The surface this binder covers has two parts: a helix bearing both hydrophobic and charged side chains, and a neighboring stretch of strands and loops with several acidic residues. It belongs to a bacterial putative restriction endonuclease domain-containing protein. The binder is a 72-residue miniprotein that faces it mainly with its second and third helices. All structures and binding outcomes here are computed, and none has been measured.

Target sequence: MHWARQSKSVDDYLEGELSSDVRHEYVDGEVYAMVGASDRHGLIAGNLHSALNLRLPDRCQVFMADMKVRIQAAERDIFYYPDVLVSCDPGDRERYYRERPCLVVEVLSPHTERLDRFEKSLFYRQLDALEEYVLVAQDYRQVEVFRRADQWQAIKYTEGTVPLRSVDLTVTLDEVYRRTGR

Starting binder: MSNGNRIYRFKVGDEIKEITEEQVINMTYEDFNNYLDQHIENGKASDDPLLFAVLLRRFIYAYADKHPEDFQ

Computed backbone of the complex, before any changes:
Amino acid sequence: MHWARQSKSVDDYLEGELSSDVRHEYVDGEVYAMVGASDRHGLIAGNLHSALNLRLPDRCQVFMADMKVRIQAAERDIFYYPDVLVSCDPGDRERYYRERPCLVVEVLSPHTERLDRFEKSLFYRQLDALEEYVLVAQDYRQVEVFRRADQWQAIKYTEGTVPLRSVDLTVTLDEVYRRTGR
Amino acid sequence: MSNGNRIYRFKVGDEIKEITEEQVINMTYEDFNNYLDQHIENGKASDDPLLFAVLLRRFIYAYADKHPEDFQ
């Protein structure tokens, strides 16, 4: 394959994603195919989506896996597919992406953990609306919450409840890990 | 002169550093971690964090292609 290093425009990326069998993340002109997720990964994302969807006010929308977030940094574009995202801004209504989520959740896997902790943490924080970035371990009970109000320093939760201040809700680790065997 | 061999250039302090795509895709995991550690500290002063993100992804995908057994 010899396509490498040609910059793909945002419009070409978005059009390609409509017809692709595989989702791709976009980082400043480069596209990267996403790998499949484990059953446990899907259960955790689903548990969080369900808990949020039942309790969020109507102005908030929660998406799982298939909604892109667009990040503009230094006048360049990044698109990610977070495992869960919440946007409560009524003006944030593009059909195929959100630009102003207040909450983003990534479920860690061996293939993506460095990206989630390093690259994605750096660029998600560029979103002015983002109040909380949450990393959920899948092999043991741990939820890490990075909050704008705490200068993005992690708070780790290994038992009990996890406050999600961005959406004024609390989830329990039992809810997060339900049916995963953790 | 290498046609199609991308060069990644970034500024660290007053010094221009560069690395070629060939160097990136041929790094060991240890070389990459050392390079990343250098760039995390300098990345706050780097003039192009998006280029650095592209470089990070080039390594990860190249390493996974070459070492599927070592890539979890």
């Amino acid at each position: 394959m010899h396509w490498a290093r040609q910059s793909k425009s945002v419009d070409d990326y978005l059009e390609g994603e409509l017809s692709s069998d595989v989702r791709h993340e976009y980082v400043d002109g480069e596209v990267y195919a996403m790998v499949g997720a484990s059953d446990r990964h899907g259960l955790i994302a689903g548990n969080l989506h369900s808990a949020l969807n039942l309790r969020l006010p109507d102005r908030c929308q929660v998406f799982m896996a298939d909604m892109k977030v667009r990040i503009q940094a230094a006048e360049r574009d990044i698109f990610y597919y977070p495992d869960v995202l919440v946007s409560c801004d009524p003006g944030d209504r593009e059909r195929y992406y959100r630009e102003r989520p207040c909450l983003v959740v990534e479920v860690l896997s061996p293939h993506t953990e460095r990206l989630d902790r390093f690259e994605k943490s750096l660029f998600y924080r560029q979103l002015d609306a983002l109040e909380e970035y949450v990393l959920v371990a899948q092999d043991y009970r741990q939820v890490e919450v990075f909050r704008r109000a705490d200068q993005w320093q992690a708070i780790k939760y290994t038992e009990g409840t996890v406050p999600l201040r961005s959406v004024d809700l609390t989830v329990t680790l039992d809810e997060v890990y339900r049916r995963t065997g953790r | 002169m290498s046609n199609g061999n991308r060069i990644y250039r970034f500024k660290v302090g007053d010094e221009i550093k560069e690395i070629t795509e060939e160097q990136v895709i041929n790094m060991t995991y240890e070389d990459f971690n050392n390079y990343l550690d250098q760039h995390i500290e300098n990345g706050k002063a780097s003039d192009d964090p998006l280029l650095f993100a592209v470089l990070l992804r080039r390594f990860i995908y190249a390493y996974a292609d070459k070492h599927p057994e070592d890539f979890q």

Each round mutates the running best, initially the starting binder, and is judged against it.

## Round 1: helix 3 and beyond

Q: Binder R57, in helix 3, forms salt bridges with target E25 and E119 and lies against V27, Y32 and L115. Binder L36 rests on target R114, E21 grazes target R5, and N5 has no stable partner. What does N5F+E21Y+L36I+R57L do?

A: Predicted affinity decreases, and no reliable pose emerges. Leucine cannot make arginine's salt bridges, a plausible cause, though any of the four mutations could contribute.

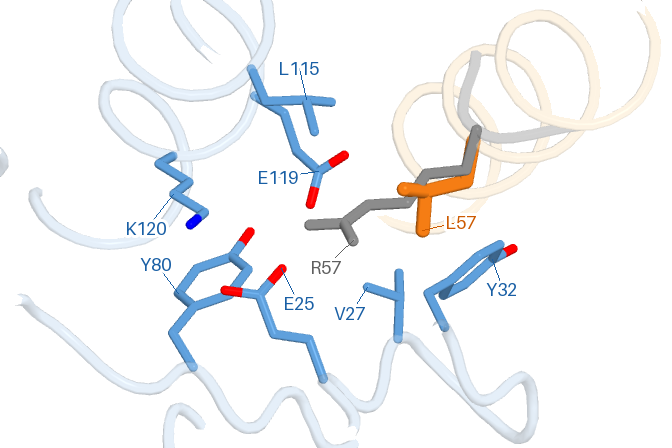
R57L on the earlier pose near target E25, Y32 and E119, with the old side chain gray, the new one orange and target residues blue. Throughout, dashed lines are the polar contacts of just the one model drawn; only those that persist from model to model count as bonds in the text.

## Round 2: position 33

Q: In helix 2, binder N33 hydrogen-bonds to target R114. How does N33L fare?

A: It scores below the running best, with its placement uncertain. Leucine cannot accept that hydrogen bond, which may matter in this starting design.

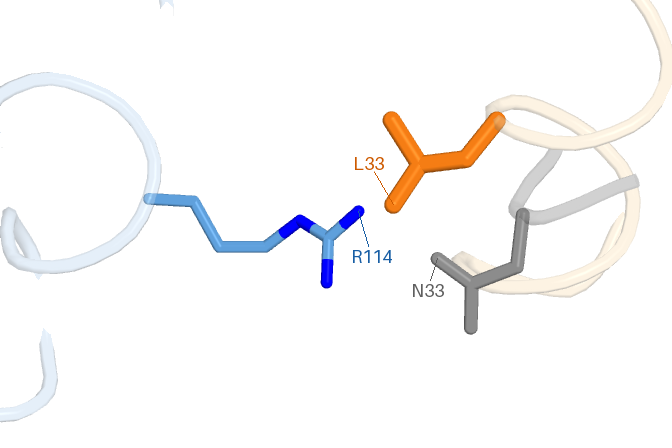
N33L on the earlier pose, beside target R114.

## Round 3: hydrophobic exchanges

Q: Binder L36 touches target R114, L50 sits against target D28, R76, I78 and F123, and A53 meets target E119. Binder Y61 contacts target Y32 and hydrogen-bonds to the A33 backbone. What about L36M+L50V+A53L+Y61M?

A: The variant is predicted to bind more weakly. No dependable pose shows why, but altered side-chain shapes and the missing tyrosine hydroxyl are candidates.

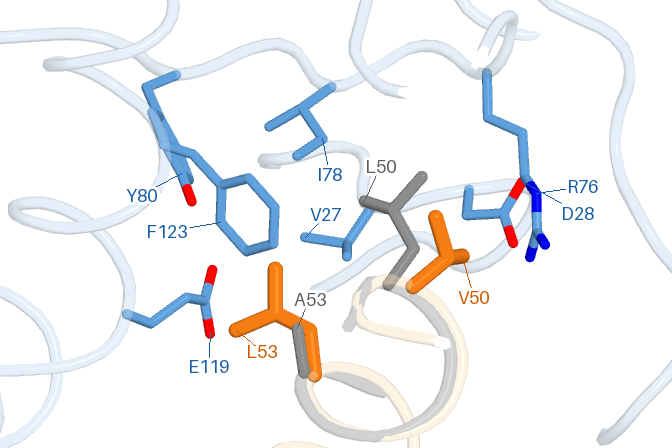
L50V+A53L on the earlier pose, near target R76, E119 and F123.

## Round 4: three aromatic rings

Q: Binder Y61 lies on target Y32 and F71 on target H111, while Y29 and L51 make no lasting contact. What follows from Y29L+L51V+Y61Q+F71L?

A: Predicted affinity decreases. The model cannot settle on a pose, perhaps because the rings at 61 and 71 supplied useful flat packing surfaces.

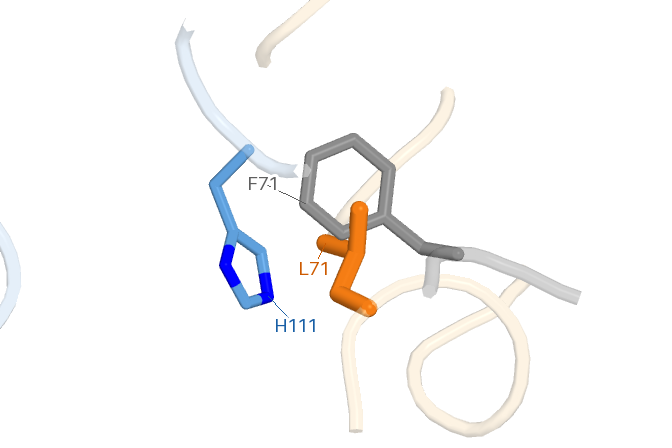
F71L on the earlier pose, next to target H111.

## Round 5: position 45

Q: Binder A45, in helix 2, has no consistent contact with the target. Does A45Q matter?

A: Predicted affinity increases greatly, and this becomes the running best. Q45 makes no consistent contact either, but the pose shifts. Binder L50 leaves target D28, R76 and I78 and now lies against L122, F123 and Q126. Binder R6 gains a salt bridge and backbone hydrogen bond with target D28, while binder E21 nears the like-charged target E30. The effect seems indirect, and the contacts do not explain how glutamine causes it.

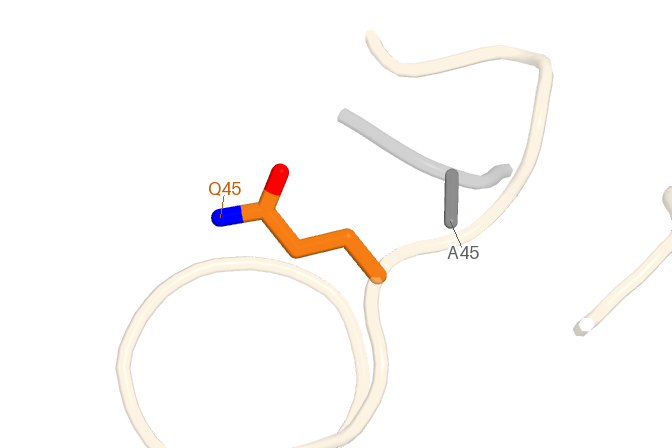
A45Q, with no target residue close enough to draw.

## Round 6: position 50

Q: Binder L50, in helix 3, now nestles against target L122, F123 and Q126. What happens with L50V?

A: It scores far below the running best. The pose shifts, V50 touches target D28, R76 and F123, and binder R6 trades target D28 for E30. Shorter, beta-branched valine probably fills the site on the target helix less well than leucine.

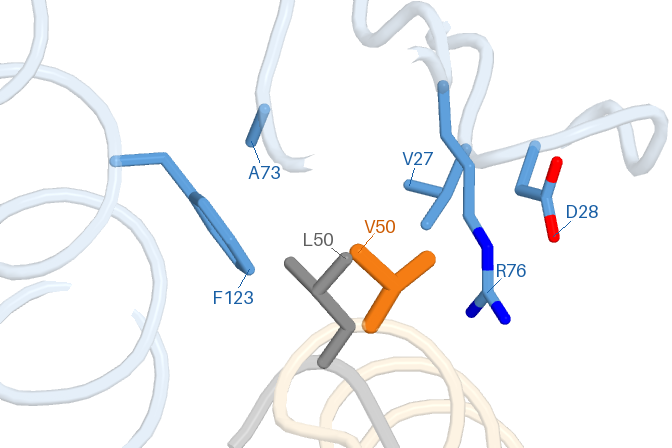
L50V near target D28, R76 and F123, with the old binder laid onto the new pose.

## Round 7: helix 3 and an early loop

Q: Binder R6 pairs with target D28, L50 occupies the site around target F123, L56 contacts target R114, L115 and F118, and Y61 meets target Y32. How does R6Y+L50I+L56I+Y61R compare?

A: It is predicted to bind much more weakly. In a shifted pose, Y6 and I56 only brush the target, and R61 finds no partner. I50 lands by target D28, R76 and F123, as valine did, hinting that beta-branching suits this position poorly.

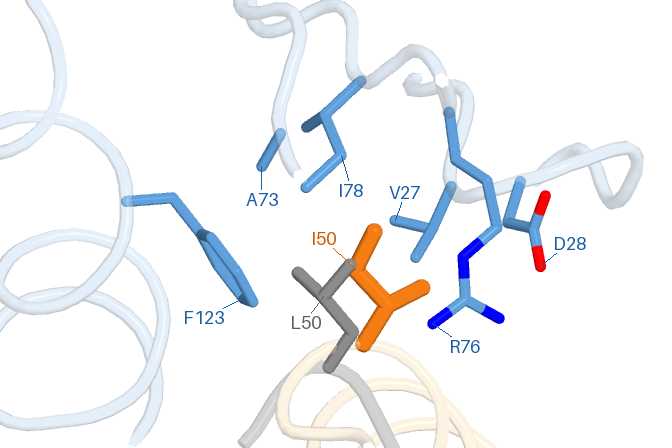
L50I near target D28, R76 and F123, with the old binder laid onto the new pose.

## Round 8: positions 33, 57, 61 and 72

Q: Binder N33 hydrogen-bonds to target R114, R57 bridges target E25 and E119, Y61 rests on target Y32, and Q72 skims target H111. What does N33Y+R57L+Y61F+Q72T bring?

A: Predicted affinity decreases sharply. The binder adopts a different pose, with L57 on target L122, F61 on target L115 and F118, and Y33 and T72 free of stable contacts. Losing the salt bridges may remove what held helix 3 in register.

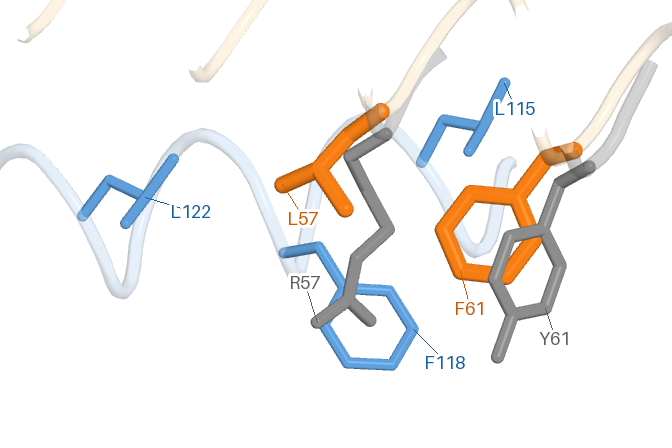
R57L+Y61F near target L115, F118 and L122, with the old binder laid onto the new pose.

## Round 9: position 51

Q: Binder L51, in helix 3, makes only glancing contact with target R76. What is the effect of L51N?

A: The mutant scores far below the running best and has no trustworthy pose. So small a contact hardly explains this, though asparagine's lower helix propensity might contribute.

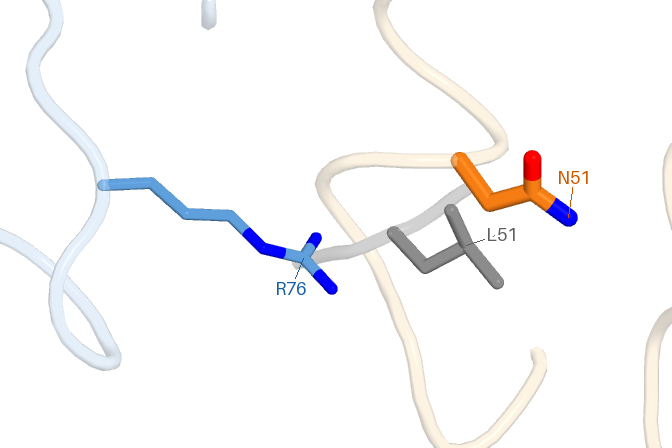
L51N beside target R76.

## Round 10: helices 2 and 3

Q: Binder N33 hydrogen-bonds to target R114, L51 grazes target R76, A53 sits against target E119 and F123, and L55 has no stable partner. Where does N33L+L51N+A53G+L55I land?

A: It is predicted to bind more tightly and becomes the running best, keeping A45Q. L33, N51 and G53 touch the target only lightly, and I55 still lacks a partner. Binder L36 now packs against target R114, and binder D37 forms a salt bridge with it. Binder R6 switches from target D28 to E30, and E21 no longer sits near that like charge.

The new contacts with R114 may compensate for the lost hydrogen bond, but no mutation can be credited individually. N33L and L51N each lost when tried alone, so context evidently matters.

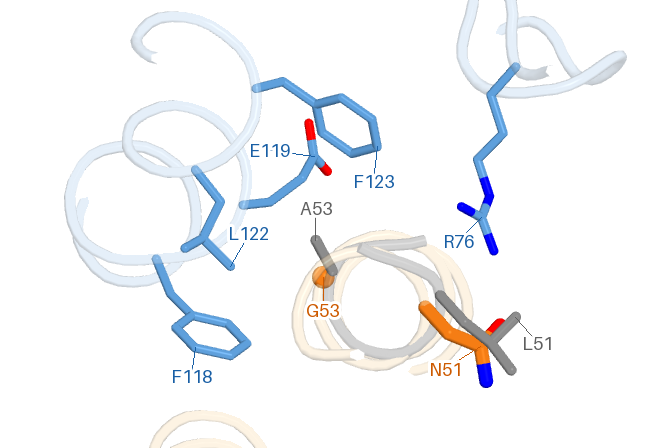
A53G+L51N near target R76, F118, E119 and F123.

## Round 11: along the target helix

Q: Binder K44 lies on target F118, L50 on target L122, F123 and Q126, and I60 on target L115, while A62 brushes target R5. What comes of K44M+L50V+I60A+A62L?

A: Predicted affinity decreases steeply. M44 keeps its contact and L62 stays marginal, but V50 exchanges target L122 for A74, and A60 scarcely reaches target L115. Thinner hydrophobic packing is the likely cost.

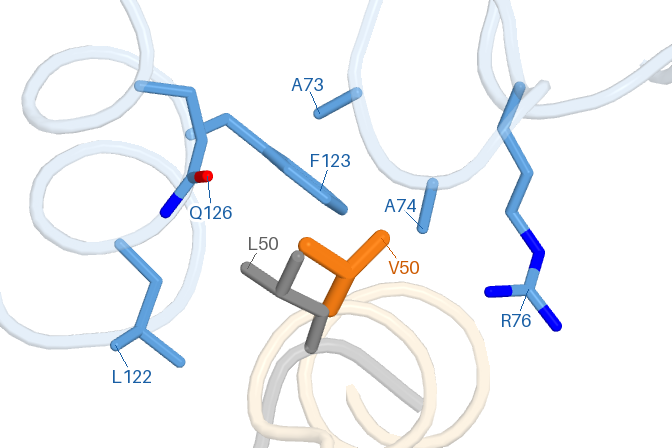
L50V near target A74, L122, F123 and Q126.

## Round 12: position 38

Q: Binder Q38, in helix 2, makes no lasting contact with the target. Does Q38E change anything?

A: Predicted affinity is about the same, and the running best stays. E38 also lacks a partner, so its charge probably has little to act on.

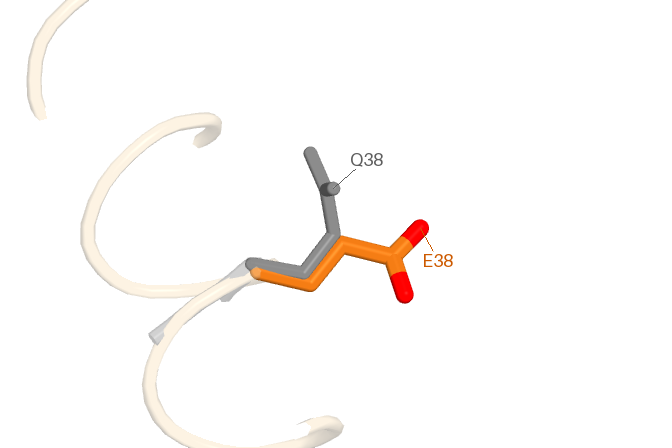
Q38E, with no target residue close enough to draw.

## Round 13: helix 3 and the tail

Q: Binder N51 skims target R76, G53 skims target F118 and E119, R57 bridges target E25 and E119, and F71 rests on target H111. How does N51Q+G53E+R57T+F71L do?

A: It is predicted to bind far more weakly, with no reliable pose. Removing a positive charge and adding a negative one near target E119 could plausibly turn attraction into repulsion.

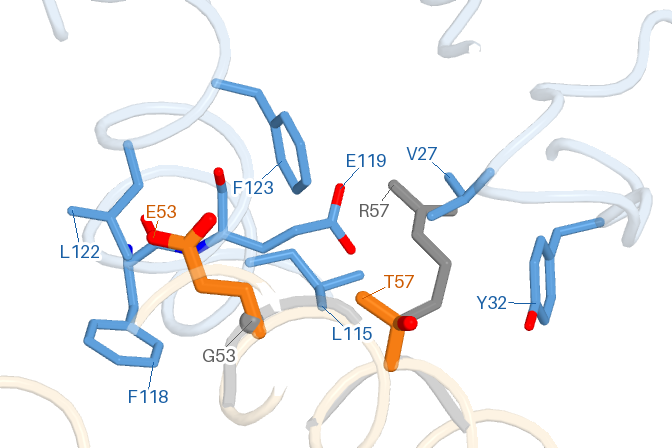
R57T+G53E on the earlier pose, near target Y32, F118 and E119.

## Round 14: the middle of the interface

Q: Binder L36 contacts target R114, G53 grazes target F118 and E119, V54 fits against target V27, D28 and F123, and R57 holds its salt bridges. What about L36E+G53N+V54A+R57L?

A: This design scores far below the running best. Its placement is unresolved, but alanine may leave a gap by target V27, and leucine offers the target's glutamates no countercharge.

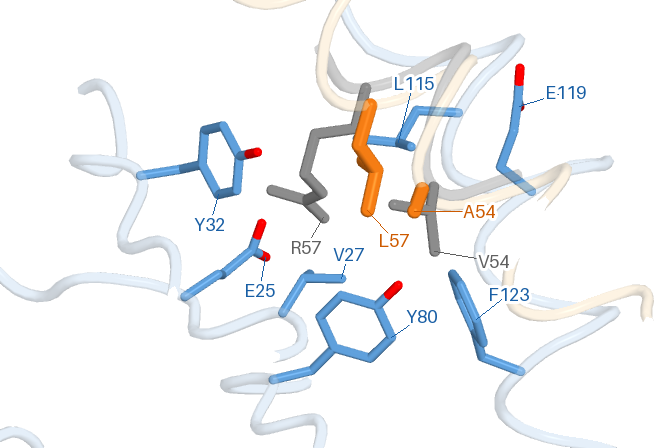
R57L+V54A near target E25, V27, E119 and F123.

## Round 15: changes in side-chain size

Q: Binder I40 lies against target R114 and F118, L50 against target L122, F123 and Q126, and R57 pairs with target E25 and E119. Binder D65 has no stable partner. What does I40F+L50Y+R57V+D65Q do?

A: Predicted affinity decreases greatly, and no convincing pose appears. The new rings may crowd the target helix, and valine lacks arginine's reach and charge.

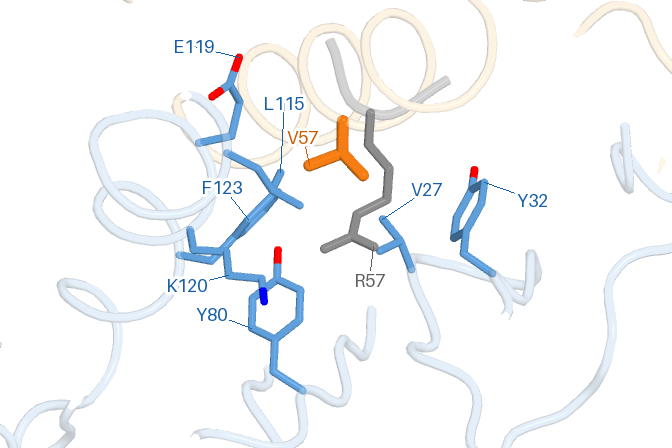
R57V near target V27, Y32 and E119.

## What the predictions favor

The best design overall comes from round 10. It carries N33L+L51N+A53G+L55I along with A45Q, has a confidently modelled interface, and is predicted to bind far more tightly than the start.

Final binder: MSNGNRIYRFKVGDEIKEITEEQVINMTYEDFLNYLDQHIENGKQSDDPLNFGVILRRFIYAYADKHPEDFQ

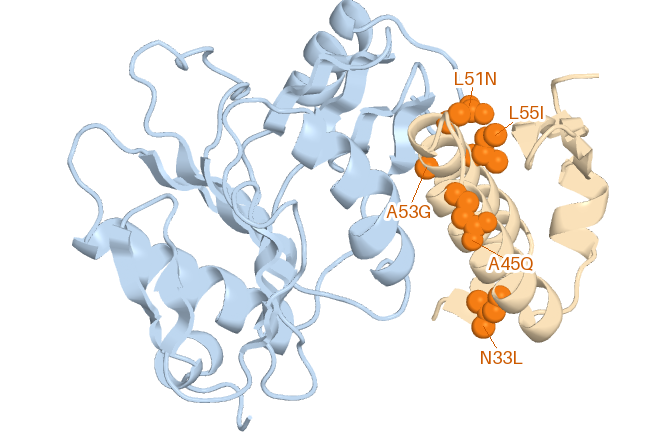
The final complex, with the target pale blue, the binder pale orange and side chains that differ from the start as orange spheres.

The predictions favor hydrophobic packing along the target helix. Binder L50 has the most direct support: it covers target L122, F123 and Q126, and valine alone is a large setback. Binder I40, F52, L56 and I60 share the patch around target L115 and F118, V54 reaches target V27, and the rings of Y61 and F71 meet target Y32 and H111.

Complementary charges accompany that packing. Binder R57 bridges target E25 and E119, and every variant replacing it loses, though always alongside other mutations. Binder R58 pairs with target D28 and E30, R6 with target E30, and D37 with target R114.

The predictions also favor glutamine over alanine at binder position 45, despite its lack of direct contact. They argue against beta-branched residues at 50 and, less directly, against uncharged residues at 57, trimming the side chains at 54 or 60, and placing an acid beside target E119.